The target was a DUF4268 domain-containing protein from Bacillus, a family named for a domain of unknown function; the sequence used may be only one domain of it. The binder was a 93-residue minibinder. All structures, and the direction of every change in binding, were computed, and none was confirmed by measurement.

Target sequence: MFRWFQKNNKVNEEKDEQYLEIKNEQINEQLKQKIMELESISEDICSKYQKIYEERFAQKGKLNLKLSIKRDIDGDELEELTSKNCLEYEYRSEINFEYDASKSWEVCTISLWYYYQGYRKSSSIGTLYSGTINELEEEVKATLEELLHSEDN

Starting binder sequence: MAEKLEVRLIPLPDGGLDVRVKRVRDDGSITASIDIPPVSPDQLLEAIAAAVASVASRVVDPDLRRIRVRVRLDGDVIDIDVTVRPSARRRRR

The two are predicted to dock like this:
Amino acid sequence: MFRWFQKNNKVNEEKDEQYLEIKNEQINEQLKQKIMELESISEDICSKYQKIYEERFAQKGKLNLKLSIKRDIDGDELEELTSKNCLEYEYRSEINFEYDASKSWEVCTISLWYYYQGYRKSSSIGTLYSGTINELEEEVKATLEELLHSEDN
Amino acid sequence: MAEKLEVRLIPLPDGGLDVRVKRVRDDGSITASIDIPPVSPDQLLEAIAAAVASVASRVVDPDLRRIRVRVRLDGDVIDIDVTVRPSARRRRR
Repeated sequence: MFRWFQKNNKVNEEKDEQYLEIKNEQINEQLKQKIMELESISEDICSKYQKIYEERFAQKGKLNLKLSIKRDIDGDELEELTSKNCLEYEYRSEINFEYDASKSWEVCTISLWYYYQGYRKSSSIGTLYSGTINELEEEVKATLEELLHSEDN
Repeated sequence: MAEKLEVRLIPLPDGGLDVRVKRVRDDGSITASIDIPPVSPDQLLEAIAAAVASVASRVVDPDLRRIRVRVRLDGDVIDIDVTVRPSARRRRR
């Protein structure tokens, strides 16, 4: 996505098969429960993999590894936000990876749910991670391996 | 179809920073920003990284679902690298 005046390889715009576009008629209590369950499982995954990887990260000088669920409404990361807010407009949840290395700070994210409102040209009003739990764990593990082995310039 | 993302840090009079992210497309661009209040020097890189990640997640299409932000201090220069990562399944191909 973002390049600070540097040339980077661009991720193509191919449709991501692990995400579903949600339409207005699908907004109901059943969807809310699915989102709350996804976020709850993701919290468990965060705790599990932080424990598995934090010592390995520290041995590479990558300190304070933290995996967590980040929530915001239109960019406002209010601490009182929980999964129960997931059907508030502009709500977004994501798995957040972060750590510091002496002169750098890194953040990595995996989106879980985004409930958007506004003038989007498609009929969808939300984007939901739809992979299996195993696929989500694989995504988290692969991300950690990539971050663990990345070198600082 | 080419997409470019530009990040700018603009000093504010109160000692804070305005973090701007511009998404450049063939048919135009979209810009969003967030202000960081003054923070201690040891919190600066973390605050910038969080702000960039937050703005990026608000201004871009759902196809920007796996974002990596690295903020590095090199002397007086703050180097910001933002990438969109493919899924693990696609990285194995």

The site on the target was built mainly from β-strands. At its centre ran the strand from Lys103 to Ser111, flanked by the N-terminal segment around Trp4 and by a C-terminal helix carrying Glu139, Thr143 and Glu146. Acidic side chains were common, with Trp4, Trp105 and Tyr19 adding aromatic surface. In the starting model, binder strand 4 (Arg65 to Leu73) lay along the central target strand and paired with it through backbone hydrogen bonds, while binder helix 1 rested near Ser104 and Trp105. This design served as the first template.

## Trial 1: L5R + R72Q

Leu5, in binder strand 1, had no steady contact with the target. Arg72, in strand 4, lay against target Ser104 and Asn153. Given L5R + R72Q, the variant was predicted to fall far short of the template in binding the target, and the template was retained. The model gave no reliable placement for the new side chains. The loss of a long, charged side chain at position 72 may have contributed, but the two mutations were not separated.

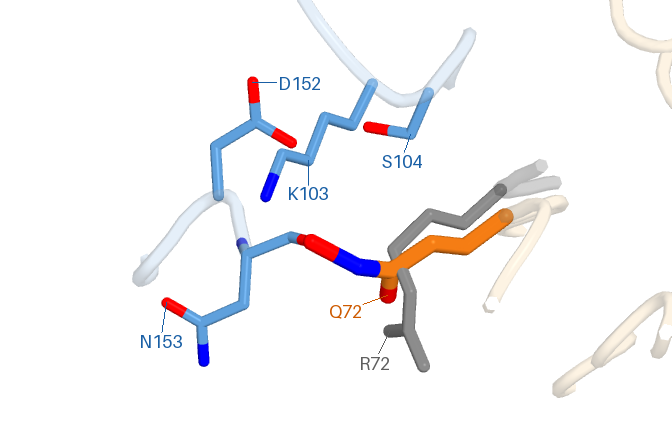
R72Q on the binder, with the old side chain in gray, the new one in orange and target residues Lys103, Ser104, Asp152 and Asn153 in blue. Only one of the repeated predictions is pictured each time, with dashes for its possible hydrogen bonds; the text counts only contacts that most of the models share.

## Trial 2: K4E + V82P

Lys4, in strand 1, made no steady contact, and Val82, in strand 5, only brushed target Asn8. K4E + V82P on the binder: predicted binding was well down against the template, which stayed in place. No new contacts could be read with confidence. Proline lacks the backbone N–H that strands use for pairing, so V82P probably disturbed strand 5, although K4E may have shared in the loss.

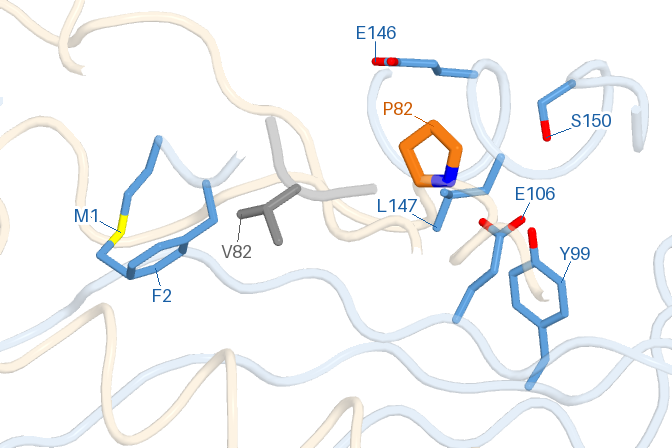
V82P laid onto the earlier design's pose, with target residues including Phe2, Tyr99, Glu106 and Leu147.

## Trial 3: R66Q

Arg66, in strand 4, formed a salt bridge with target Glu139. Summary for R66Q: a predicted improvement of plain size, and the variant became the new template. The pose shifted. Gln66 now lay against target Cys108 and hydrogen-bonded to Thr143, while binder Asp63 and Ser87 gained contacts with Lys15 and Glu139. A neutral polar side chain perhaps suited Cys108 and Thr143 better than a charged one, though the shift makes any single cause uncertain.

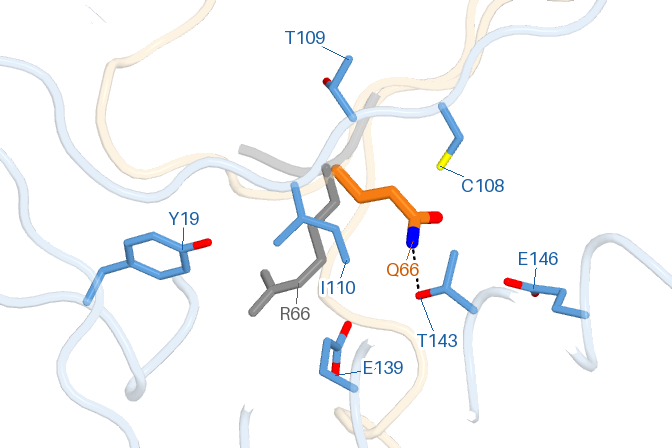
R66Q on the binder, beside target residues Cys108, Glu139 and Thr143.

## Trial 4: R65Q

In the new template, Arg65 of strand 4 packed against target Asp16 and Tyr19 and formed salt bridges with Asp16 and Glu139. The R65Q variant was predicted to lose much of its affinity for the target, so Arg65 was kept. The altered complex had no dependable pose. Glutamine is polar but uncharged and could not have replaced the two salt bridges, which probably accounts for at least part of the loss.

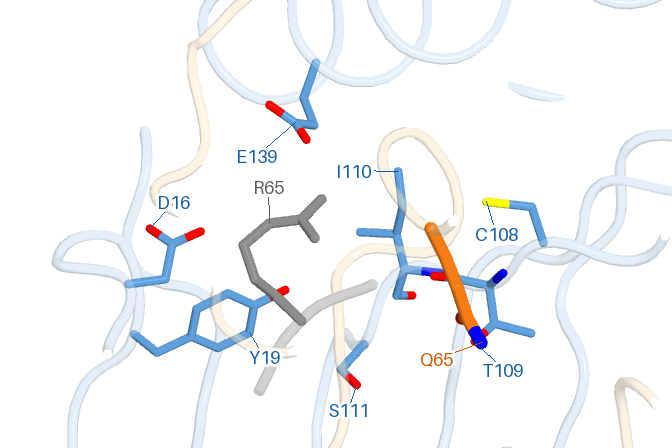
R65Q laid onto the earlier design's pose, near target residues Asp16, Tyr19, Ser111 and Glu139.

## Trial 5: A49V + R65Q

Ala49, in helix 1, touched target Trp105; Arg65 held the same contacts with Asp16, Tyr19 and Glu139 as before. Carrying A49V + R65Q, the binder was probably a much weaker binder than the template, according to the prediction, and neither mutation was carried forward. The interface could not be modelled with confidence. The missing charge at position 65 again offers a likely reason, and the separate effect of A49V remained unknown.

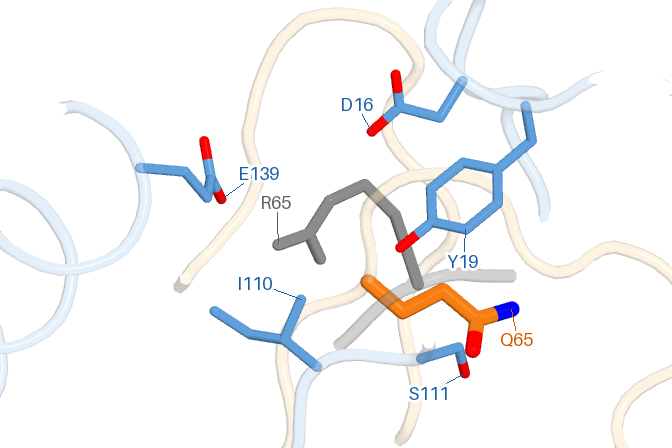
R65Q from the double variant, laid onto the earlier design's pose with target residues Asp16, Tyr19 and Glu139.

## Trial 6: R70E + R85A

Arg70, in strand 4, packed on target Glu106, formed salt bridges with Glu106 and Asp152, and hydrogen-bonded through its side chain to the backbone of Glu151. Arg85, in strand 5, formed a salt bridge with Glu146. Given R70E + R85A, the variant was expected to fall far short of the template in binding the target, and the template stood. No trustworthy new contacts emerged. Glutamate at position 70 would have faced acidic neighbours, so repulsion was a plausible contributor alongside the loss of Arg85.

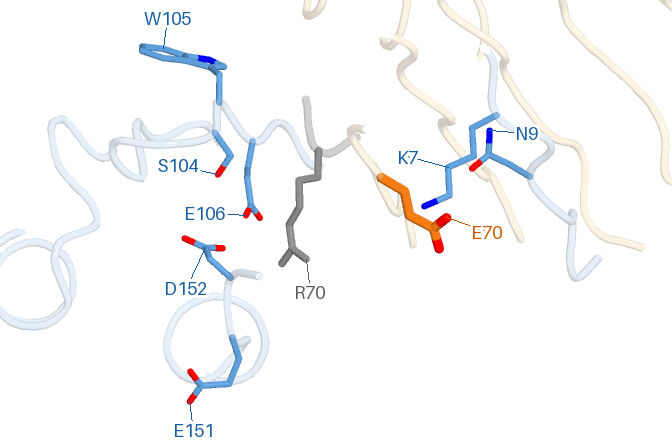
R70E laid onto the earlier design's pose, with target residues Glu106, Glu151 and Asp152.

## Trial 7: L17Y + V77G

Leu17, in strand 2, packed against target Trp4, and Val77, in strand 5, made slight contact with Arg3 and Phe5. L17Y + V77G on the binder: binding was predicted to be far down against the template, which was left unchanged. The new side chains had no settled position in the model. Glycine removed the side chain at position 77 and may have loosened the strand, but the contacts alone did not explain so large a loss.

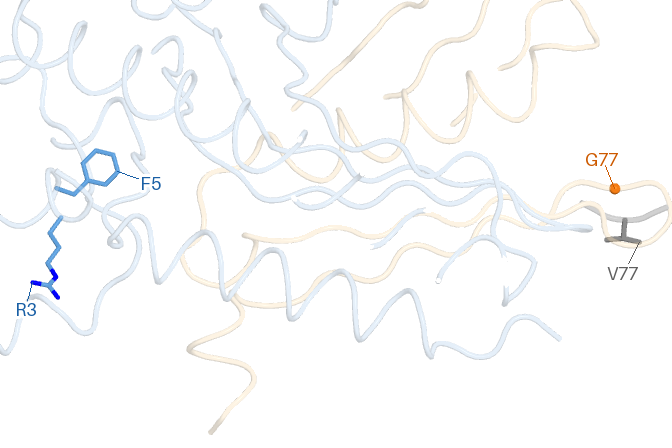
V77G on the binder, with target residues Arg3 and Phe5.

## Trial 8: D81P

Asp81, in strand 5, lay against target Lys7. Summary for D81P: a large predicted setback, with Asp81 retained in the template. The placement of the variant was too uncertain for its contacts to be described. Proline removed both the negative charge beside Lys7 and a backbone N–H, and either change could have harmed this strand.

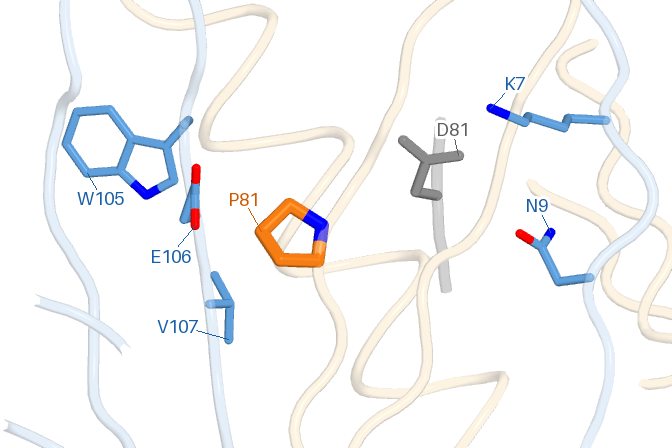
D81P laid onto the earlier design's pose, with target residues Lys7, Asn9 and Glu106.

## Trial 9: R70L + D79Q

Arg70 still bridged target Glu106 and Asp152 and reached the backbone of Glu151. Asp79, in strand 5, formed a salt bridge with target Lys7. The R70L + D79Q variant was predicted to lose a great deal of affinity for the target, and both original residues were kept. The model offered no firm pose for the replacements. Both mutations removed a charge that had faced an opposite charge on the target, the likeliest reason for the loss, though their shares could not be divided.

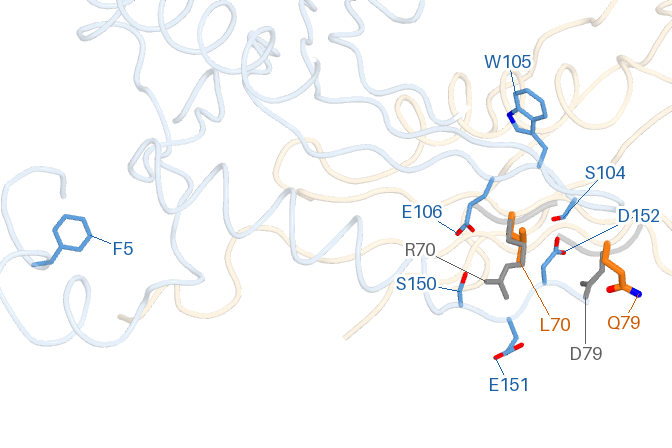
R70L + D79Q on the binder, with target residues Phe5, Glu106, Glu151 and Asp152.

## Trial 10: L5Y + V82L

In this template Leu5, in strand 1, packed on target Asn9 and Val11. Val82, in strand 5, packed on Asn9 and hydrogen-bonded to it through its own backbone. Carrying L5Y + V82L, the binder was predicted to be a far weaker binder than the template, which was not altered. Its contacts could not be resolved. Both new side chains were larger, so crowding around Asn9 was a reasonable but unproven explanation.

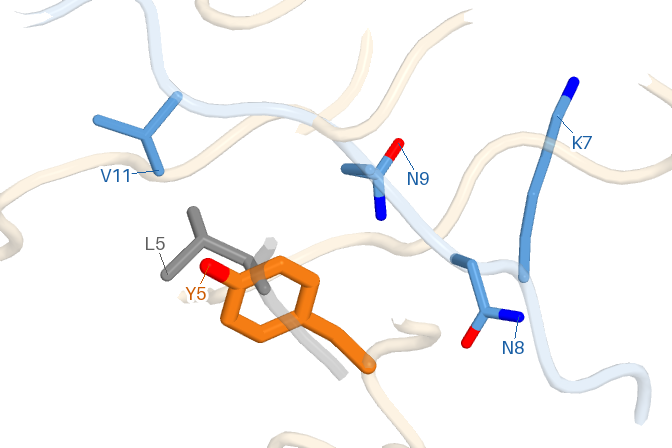
L5Y laid onto the earlier design's pose, with target residues Lys7, Asn8, Asn9 and Val11.

## Trial 11: R72Q + R90M

Arg72 packed on target Ser104 and Asn153 but also sat close to the like-charged Lys7. Arg90, in a loop near the C-terminus, packed on Glu14 and hydrogen-bonded through its side chain to the backbone of Lys15. Given R72Q + R90M, the variant was predicted to fall well below the template in binding the target, and neither mutation was adopted. No confident contacts replaced the old ones. Methionine could not have supplied the hydrogen bond made by Arg90, but the contribution of each position stayed open.

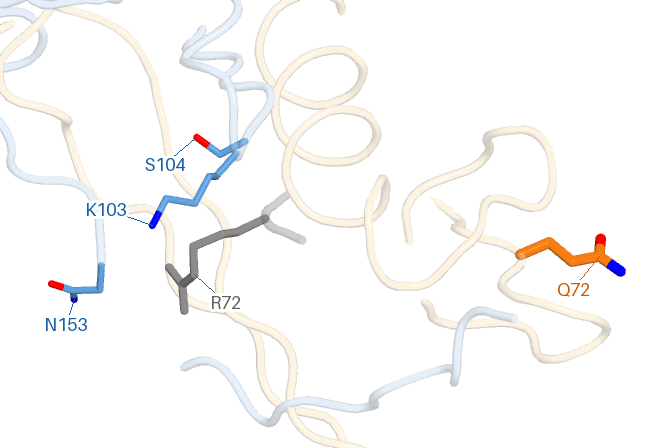
R72Q laid onto the earlier design's pose, with target residues Lys103, Ser104 and Asn153.

## Trial 12: V71A + P86A

Val71, in strand 4, paired with target Trp105 through the backbone. Pro86, in strand 5, had only glancing contact with Asn12, Glu14 and Asp16. V71A + P86A on the binder: binding was predicted to be plainly up against the template, and both mutations were carried forward. Ala71 kept its backbone pairing, while Ala86 gained backbone hydrogen bonds with Asn12 and Glu14. Glu3 also paired with Val11, although helix residues Ala49 and Ala53 lost contacts with Trp105 and Val107. Restoring a backbone N–H at position 86 probably helped the strands pair; the effect of V71A was not isolated.

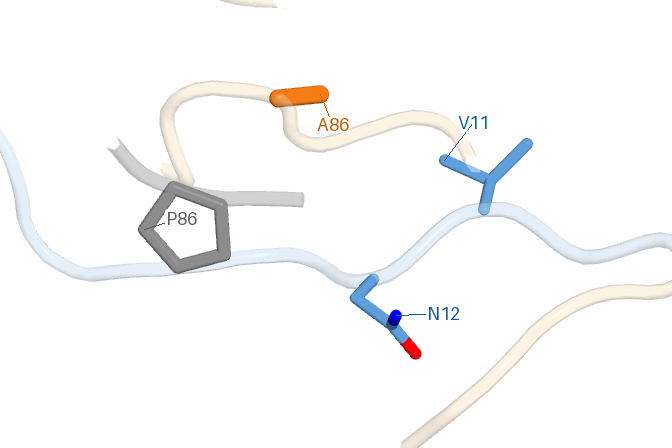
P86A, with the old binder laid onto the new pose, beside target residues Val11 and Asn12.

## Trial 13: L45E

Leu45, in helix 1, packed on target Ser104. Summary for L45E: a large setback by prediction, and Leu45 remained in the template. The new glutamate could not be placed reliably. Exchanging a hydrophobic side chain for a charged one was probably unfavourable here, but one contact with Ser104 did not account for the size of the loss.

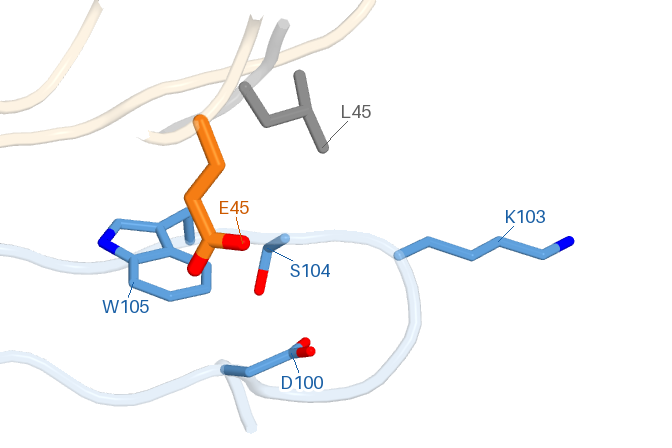
L45E laid onto the earlier design's pose, with target residues Asp100, Lys103, Ser104 and Trp105.

## Trial 14: R68I

Arg68, in strand 4, formed a salt bridge with target Glu106, packed on Leu147 and hydrogen-bonded to Ser150. The R68I variant was expected to lose much of its affinity for the target, so Arg68 was retained. The predicted complex was too uncertain to show what Ile68 touched. Isoleucine could pack, but it could provide neither the salt bridge nor the hydrogen bond, a likely reason for the result.

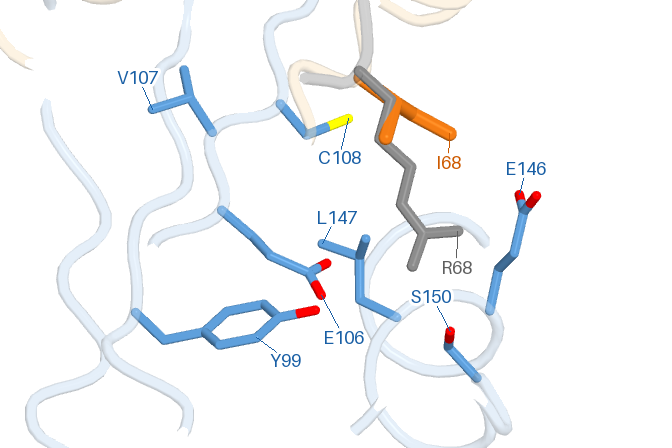
R68I laid onto the earlier design's pose, with target residues Glu106, Glu146, Leu147 and Ser150.

## Trial 15: E46Q + I67V

Glu46, in helix 1, packed on target Trp105 but lay near the like-charged Glu98. Ile67, in strand 4, paired with Thr109 through the backbone. Carrying E46Q + I67V, the binder was probably a stronger binder than the template, by a plain predicted margin, and both mutations entered the new template. Gln46 kept its contact with Trp105, and Val67 kept its pairing while also packing on Thr109. Arg85 gained a salt bridge with Glu139, whereas Ser57 and Asp76 lost contacts with Arg92 and Arg3. Relief of repulsion near Glu98 may have helped, but the mutations were not tested separately.

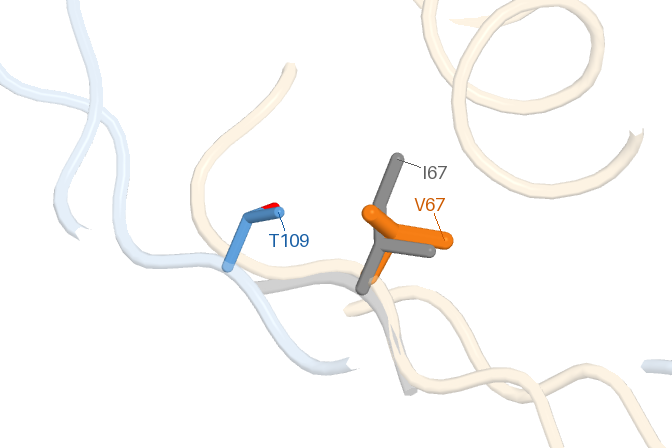
I67V on the binder, beside target residue Thr109.

## Trial 16: D79E

In this template Asp79, in strand 5, made only light contact with target Phe5. Given D79E, the variant was expected to roughly equal the template in binding the target, and Asp79 was kept. Glu79 packed on Phe5 and formed a salt bridge with Lys7. Elsewhere, a backbone hydrogen bond to Trp4 passed from Val7 to Leu9. The longer acid probably reached Lys7 more easily, yet this brought no clear predicted gain.

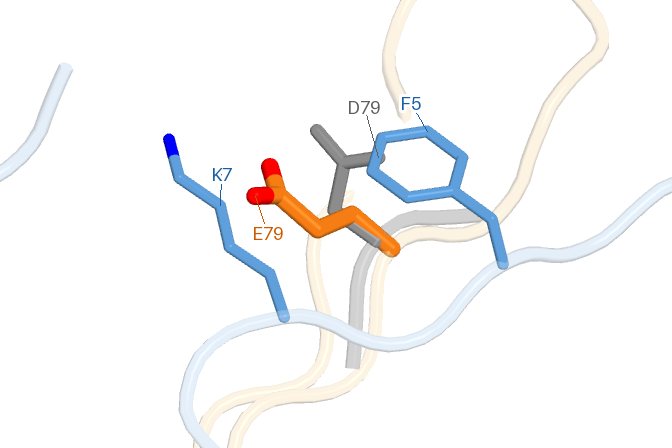
D79E on the binder, with target residues Phe5 and Lys7.

## The final design and the demands of the site

The best design was the template from Trial 15, carrying R66Q + V71A + P86A + E46Q + I67V. It was predicted to bind far better than the starting design.

Final binder sequence: MAEKLEVRLIPLPDGGLDVRVKRVRDDGSITASIDIPPVSPDQLLQAIAAAVASVASRVVDPDLRQVRVRARLDGDVIDIDVTVRASARRRRR

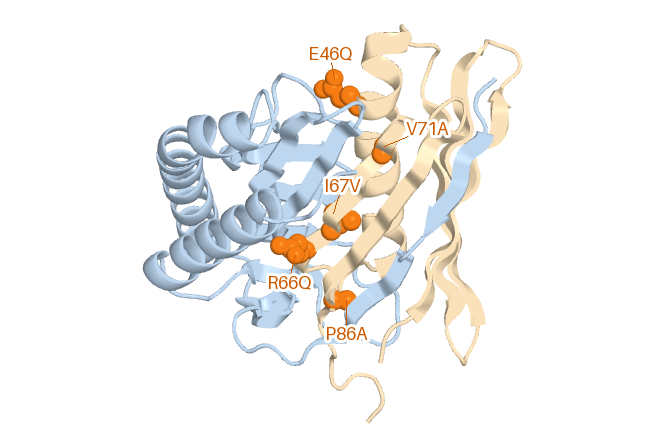
The whole final complex, with the target in pale blue, the binder in pale orange and the side chains that differ from the start as orange spheres.

The predictions favoured a binder that extended the target's strands on two sides: strand 4 along Lys103 to Ser111, and strands 1 and 5 along Arg3 to Glu14. Strand 4 carried the clearest side-chain requirements. Arginine was favoured at position 65, facing Asp16, and at position 68, facing Glu106 and Glu146; single mutations at both were predicted to be costly. Arginine also appeared to suit position 70, near Glu106, and position 72, near Ser104 and Asn153, although these were replaced only in combination with other mutations. Positive charge was not needed everywhere, since glutamine was preferred at position 66, beside Cys108 and Thr143.

In helix 1, position 45 favoured leucine over glutamate, and uncharged glutamine near Trp105 and Glu98 belonged to a successful pair at position 46. Small or modest side chains, Ala71 and Val67, were compatible with the paired strand, though their own effects were unresolved. In strand 5, an acid at position 79 was accepted at either length near Lys7, and alanine at position 86 allowed pairing with Asn12 and Glu14.

The predictions advised against proline in strand 5, most clearly at position 81, and against giving up the arginines that faced the target's acids. Larger side chains at positions 5 and 82 also looked risky, but they were tried only together.